# Tuning a minibinder against the strand edge of a UTRA domain

The chemical problem at this site is an exposed β-strand that mixes acidic and hydrophobic side chains. A binder has to satisfy its backbone hydrogen bonds while accommodating both charges and greasy patches. The target is a UTRA domain-containing protein from Frankiaceae, possibly just one domain of it.

Target sequence: RRPQASNESTSPFARSVAASGGRASWNHKTTRETADEQTAERLAIQSSDPVIVTRYLYLYDGTPIQTATSWEPAALTAGTPIELPEEGAAIGVVARFDLIGHRIDSVEEEITARPPTADEVTTLQLPPGVSTLVMKRTYRAGDTPVETADIVMAGHRSVLSYRLAVN

Starting minibinder, 76 residues: RRLSKEDIEEFQEELREIFEQMVEMLAQGKDVEEIEREFEEQFEELENKYDVDFEFSIEYDDGDGKFTVSVRYSFR

Computed backbone of the complex, before any changes:
Amino acid sequence: RRPQASNESTSPFARSVAASGGRASWNHKTTRETADEQTAERLAIQSSDPVIVTRYLYLYDGTPIQTATSWEPAALTAGTPIELPEEGAAIGVVARFDLIGHRIDSVEEEITARPPTADEVTTLQLPPGVSTLVMKRTYRAGDTPVETADIVMAGHRSVLSYRLAVN
Amino acid sequence: RRLSKEDIEEFQEELREIFEQMVEMLAQGKDVEEIEREFEEQFEELENKYDVDFEFSIEYDDGDGKFTVSVRYSFR
Repeated sequence: RRPQASNESTSPFARSVAASGGRASWNHKTTRETADEQTAERLAIQSSDPVIVTRYLYLYDGTPIQTATSWEPAALTAGTPIELPEEGAAIGVVARFDLIGHRIDSVEEEITARPPTADEVTTLQLPPGVSTLVMKRTYRAGDTPVETADIVMAGHRSVLSYRLAVN
Repeated sequence: RRLSKEDIEEFQEELREIFEQMVEMLAQGKDVEEIEREFEEQFEELENKYDVDFEFSIEYDDGDGKFTVSVRYSFR
């Protein structure tokens, strides 16, 4: 399988930004950590079970507009070609888990519009009075949760967010 | 038989657009019942277009200004 350009053809974020006429970029870091209680509940694993965590910062023309944190049970991905989500042959959670036999067939999402936390103000460089759109998403293969994520979007700066300002 | 990866991603993008419209209506001062009625048909159309099972609920906490939409969808 041949790698493709990350910002033009395969990333859902890059496609959304390109539709607006801007340029997407992002950075990421993957670490092995242990699950806290909330993450363990969302992934149907035990607290302190090992998880693979990837933290993303997404930028539109160099300005931060979105962060994400993705947790995957290490029991599912460690030692496989997809262990590092951004360094493997497949792009995206659905395609990655399909490669190791965990076909995703359902999704739960919770989307909240709320005022930002102090950390969110700093990370997303938010001016006063800007709200965030926060998504918690869990992908499942049958009864098995395979990935859960927190996605935080700047209400005034995302490609889609000119409509999302909550005052 | 089953939706392609691209179809799943397209569904998720359309769903996100609906969420954004709902948040915009809230910012315009519309109440949750009006928002839910306005978009119930859109959710049903999305469900039929992509052949997915789709459930949603909407909550608004007036005290903290928190607007929450919860969805679950399964692909066939």

All structures and outcomes here are computed, and none is measured.

Initially, the binder's second strand and the following loop, from F67 to F75, pair with the target between A113 and D105. The binder's first helix adds side-chain contacts with target I111, L133 and Y139. Each trial is compared with the reference, meaning the best design so far.

## Trial 1: K5W

If K5W were made, binding would probably be about the same. In the first helix, binder K5 only grazes target I91 and A95. Tryptophan settles against target V94, I104, V107 and Y139, and the pose shifts. The added hydrophobic contact brings no clear predicted gain, so K5 stays.

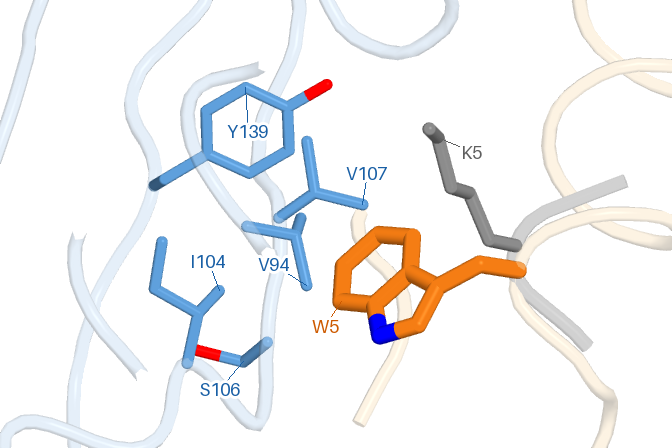
K5W near target V94, I104, V107 and Y139, with the old binder laid onto the new pose and, as in all close-ups, the old side chain gray, the new orange and target residues blue. Only one of the repeated predictions is pictured each time, with dashes for its possible hydrogen bonds; the text counts only contacts that most of the models share.

## Trial 2: F67E

When F67E is introduced, predicted binding declines sharply. Binder F67 makes a backbone hydrogen bond with target A113 at one end of the paired strand, but the variant has no reliable docked arrangement. Glutamate retains the same backbone groups, so the likely problem is replacing an aromatic ring with a charge. F67 stays.

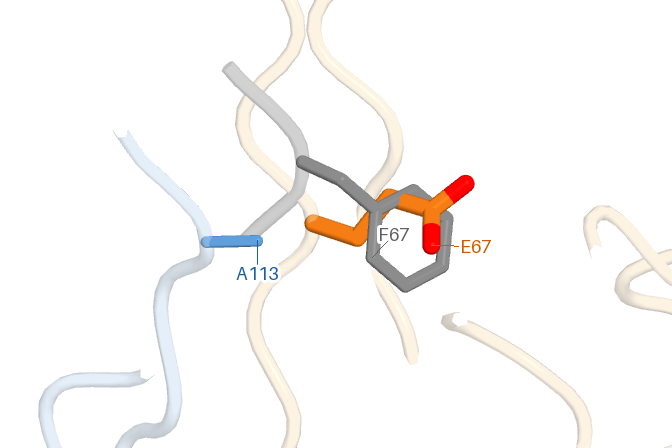
F67E beside target A113.

## Trial 3: R2Y/T68V

There is reason to expect that R2Y/T68V makes binding weaker. Binder R2, in a loop, has no consistent partner, whereas tyrosine rests on target R103. On the strand, T68 touches target E110 and hydrogen-bonds to T112; valine touches both but cannot make that bond. Losing the hydroxyl may matter, though the pairing prevents blaming either change alone. Neither is kept.

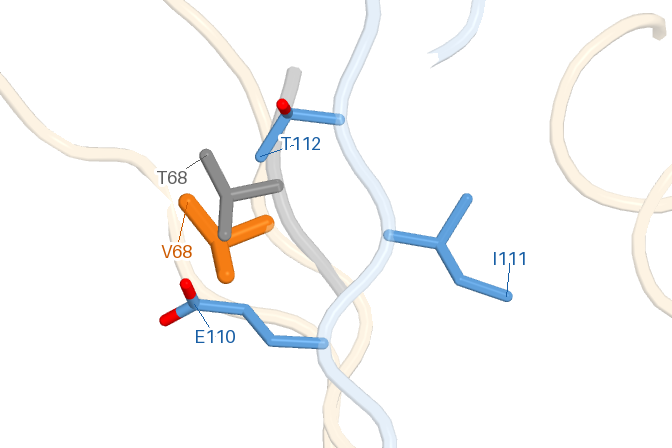
T68V with target E110, I111 and T112.

## Trial 4: T68N

Modelling places T68N far below the reference. No trustworthy complex emerges to replace threonine's contacts with target E110 and T112, so polarity alone seems insufficient. Asparagine lacks threonine's β-branching and is less suited to strands, which may explain the result. T68 stays.

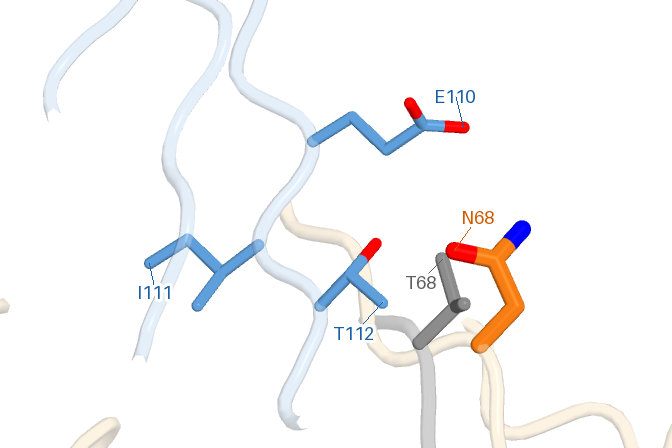
T68N laid onto the earlier design's pose, near target E110, I111 and T112.

## Trial 5: T68W

With T68W, the binder is predicted to underperform the reference badly. Again its placement is uncertain, and the large ring may not fit beside target E110 and T112. Only the β-branched threonine and valine have given a defined complex here, suggesting that shape matters. T68 is retained.

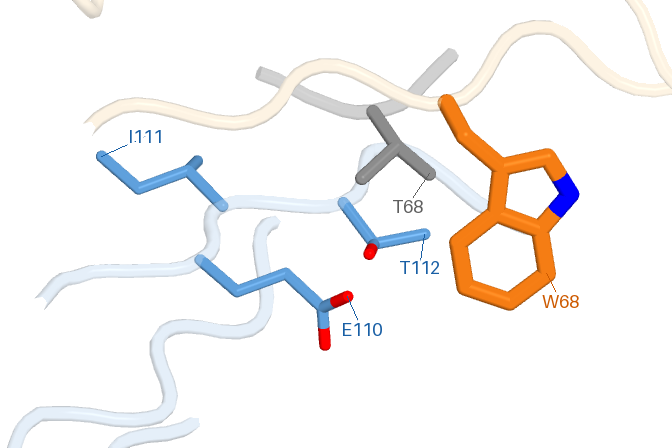
T68W laid onto the earlier design's pose, beside target E110, I111 and T112.

## Trial 6: S70K

S70K modifies the binder next, and its predicted affinity rises. The short strand residue S70 hardly reaches target E109 and E110, while lysine lies against E110. A longer, positive side chain plausibly suits this acidic stretch. Although binder V71 loses its side-chain contact with target E109, S70K enters the reference.

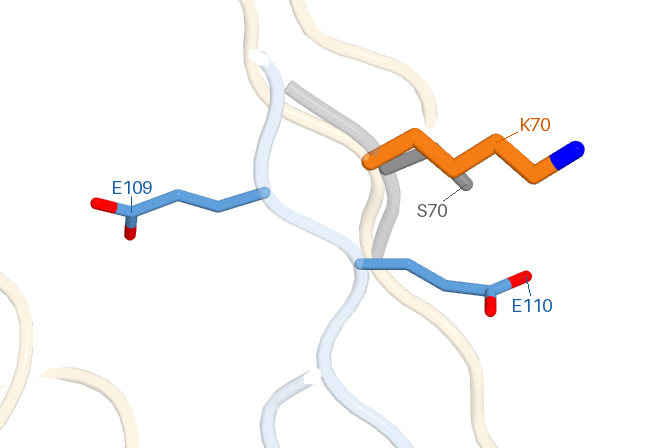
S70K beside target E109 and E110.

## Trial 7: V69H

If V69H were made, binding would probably be severely compromised. Binder V69 pairs through its backbone with target I111, well within the strand, and the histidine variant cannot be placed with confidence. A larger, polar ring probably disrupts the fit that a compact, strand-favoring valine provides. V69 stays.

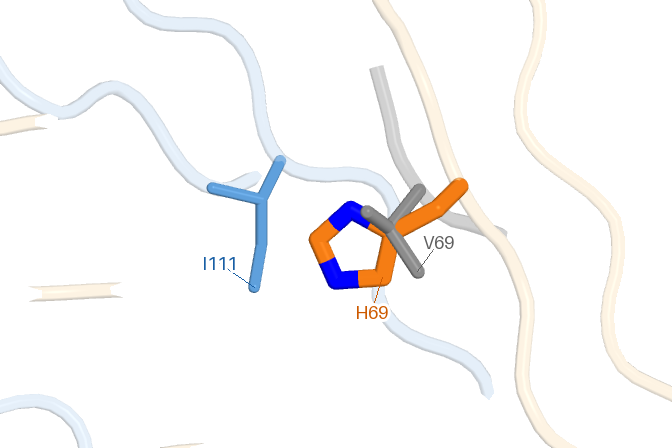
V69H beside target I111.

## Trial 8: F19W

When F19W is introduced, predicted binding declines. In the first helix, binder F19 leans on target I111. Tryptophan keeps that contact and hydrogen-bonds to target E109, but binder R16 and E20 lose contact with target M153 and S158, respectively. The extra bulk may displace its neighbors. The change is dropped.

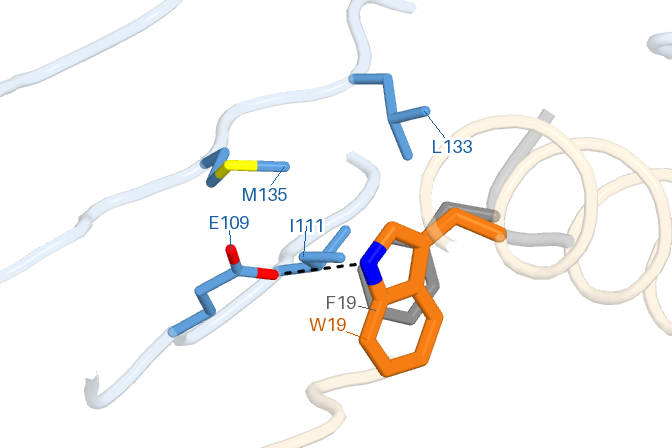
F19W among target E109, I111, L133 and M135.

## Trial 9: E13A/F19Q

E13A/F19Q is expected to make binding stronger. On the same helix, binder E13 only brushes target S16, whereas alanine sits against target P12. Q19 preserves phenylalanine's contact with target I111 and adds a hydrogen bond to E109.

Tryptophan makes that bond too, so any advantage of glutamine may lie in its slimmer, flexible shape. Neither change is tested alone, so the credit belongs to the pair. Both join S70K in the reference.

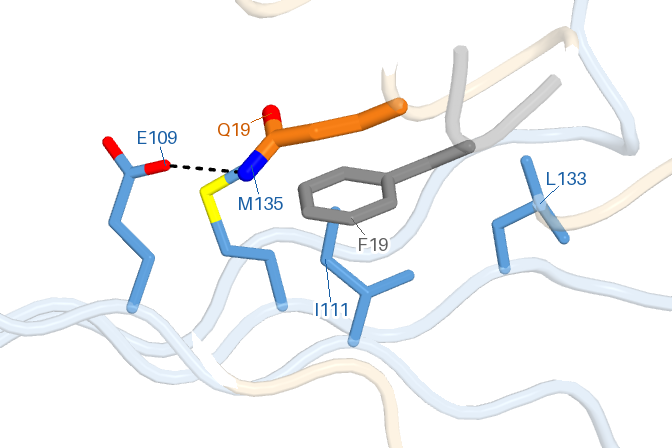
F19Q among target E109, I111, L133 and M135.

## Trial 10: A13L

Modelling puts A13L about level with the reference. Leucine trades alanine's contact with target P12 for contacts with R15 and S16, while binder V23 loses touch with target L133. The larger side chain seems to redistribute contacts without net benefit. A13 stays.

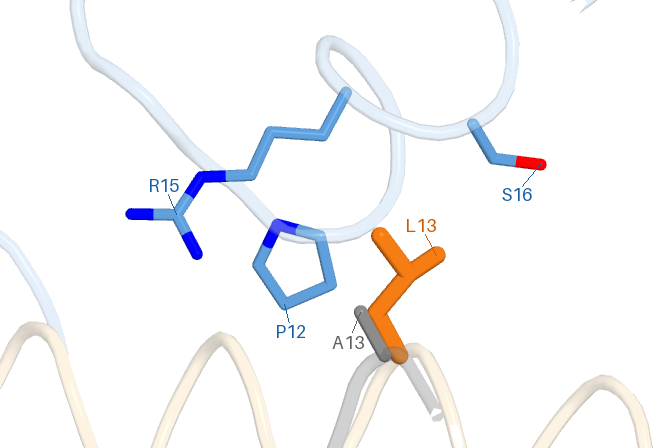
A13L near target P12, R15 and S16.

## Trial 11: R16Q/F75K

With R16Q/F75K, the binder is predicted to fall far short of the reference. Binder R16 hydrogen-bonds from the helix to target Q66. F75, just past the strand, pairs with the backbone of target D105 and lies against D105 and V107. The variant yields no dependable pose. Losing arginine's reach, phenylalanine's hydrophobic surface or both could be responsible, and neither change is kept.

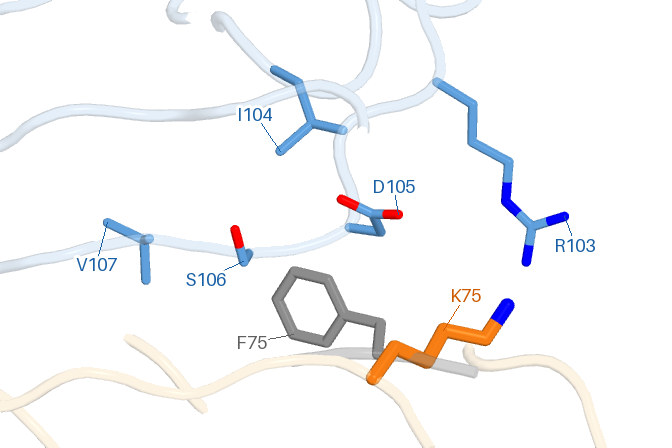
F75K beside target R103 through V107.

## Trial 12: F67Y

F67Y leaves predicted affinity roughly steady. In this reference, binder F67 only skims target I111, T112 and A113; the tyrosine variant makes a backbone hydrogen bond to T112. Together with F67E, this suggests that an aromatic ring matters here, perhaps for the binder's own fold. F67 remains.

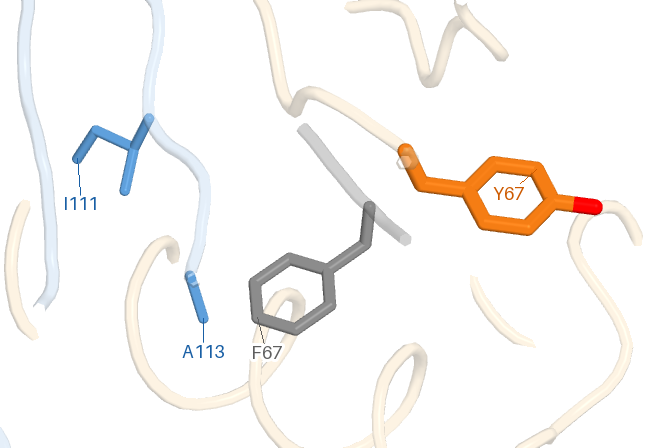
F67Y near target I111 and A113.

## Trial 13: E17I

If E17I were made, binding would probably be little affected. Neither side chain at this helix position holds a lasting contact with the target, which may explain why removing the charge matters so little. Contacts elsewhere reshuffle, and E17 stays.

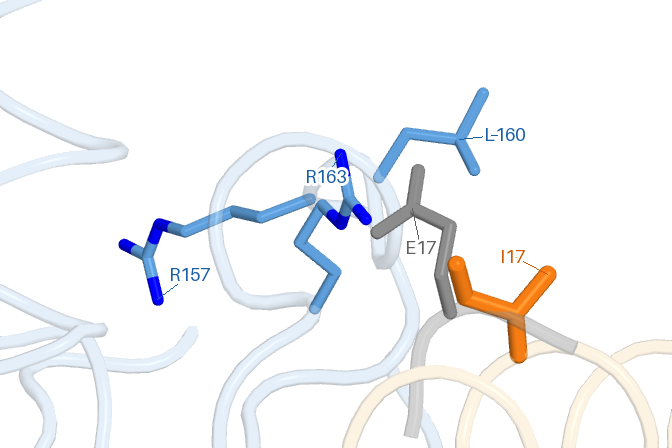
E17I with target R157, L160 and R163.

## Trial 14: R72L

When R72L is introduced, predicted binding holds about steady. Both side chains lie against target E108 from the binder's strand. Arginine forms a salt bridge there in the starting design but not in this reference, so its charge appears dispensable. With no clear gain, R72 stays.

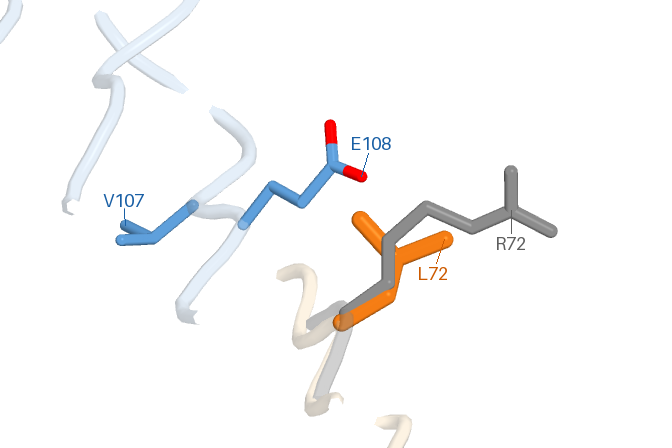
R72L beside target V107 and E108.

## Trial 15: K5Q

There is reason to expect that K5Q strengthens binding. Binder K5 by now rests on target A95. Glutamine touches G92 and A95 and hydrogen-bonds to the backbone of target V94 and A95. Binder R2 also gains a salt bridge with target D98 and a hydrogen bond to the backbone of I104.

A neutral amide suits exposed backbone groups in this helical part of the target, which may explain why it helps where tryptophan's bulk, in an earlier reference, does not. K5Q is carried forward.

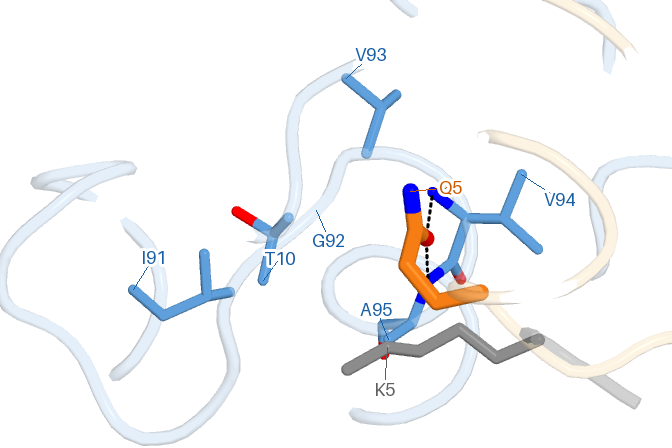
K5Q near target T10 and I91 through A95.

## Trial 16: V23K

Modelling places V23K far below the reference. Binder V23, in the first helix, nestles against target I111 and L133. Lysine keeps only the L133 contact, and binder Q12 and A13 lose touch with target P12. A charge on this hydrophobic patch is probably costly and may shift the helix. V23 stays.

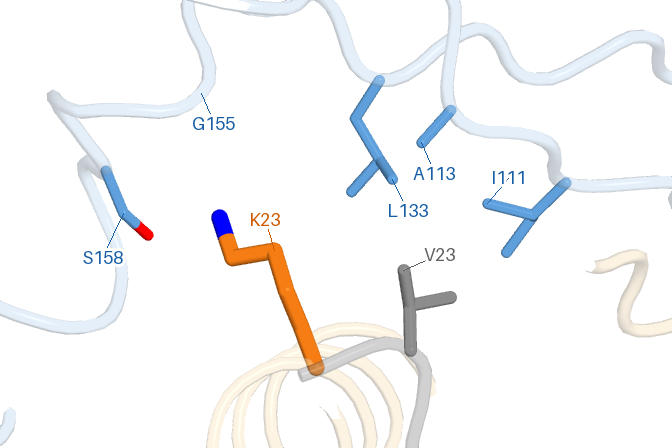
V23K among target I111, A113, L133, G155 and S158.

## The resulting design

The best design carries K5Q/E13A/F19Q/S70K. It is predicted to bind far better than the starting binder, with a confidently modelled interface in which binder K70 forms a salt bridge with target E110.

Final sequence: RRLSQEDIEEFQAELREIQEQMVEMLAQGKDVEEIEREFEEQFEELENKYDVDFEFSIEYDDGDGKFTVKVRYSFR

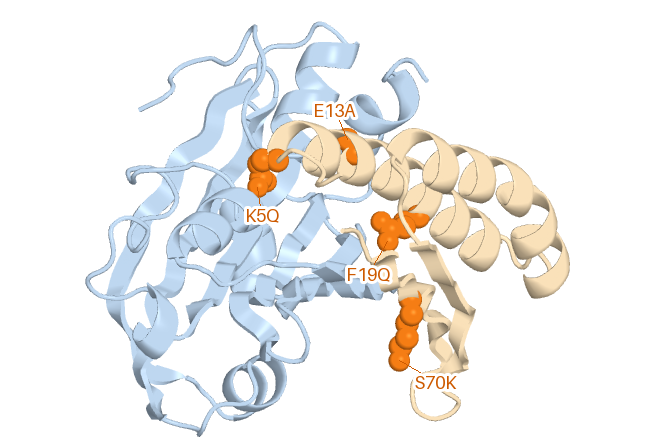
The final complex, with the target pale blue, the binder pale orange and side chains that differ from the start as orange spheres.

## What this target wants from a binder

The predictions favor an intact strand pairing, with binder V69, V71, Y73 and F75 bonded to the backbone of target I111, E109, V107 and D105. Along that strand, they favor an aromatic residue at binder position 67, threonine at 68, compact valine at 69 and lysine at 70 beside target E110. Position 72 accepts arginine or leucine.

On the binder's helix, they favor glutamine at 5 for the target's exposed backbone and hydrophobic valine at 23 against target I111 and L133. Alanine at 13 and glutamine at 19 are supported as a pair, with leucine also tolerated at 13. Binder R16 and F75 are best kept, since replacing them together is predicted to be very damaging.

The predictions argue against glutamate at binder position 67, lysine at 23, asparagine or tryptophan at 68, histidine at 69 and tryptophan at 19. Added hydrophobic bulk at 5, 13 or 17 brings no clear predicted benefit.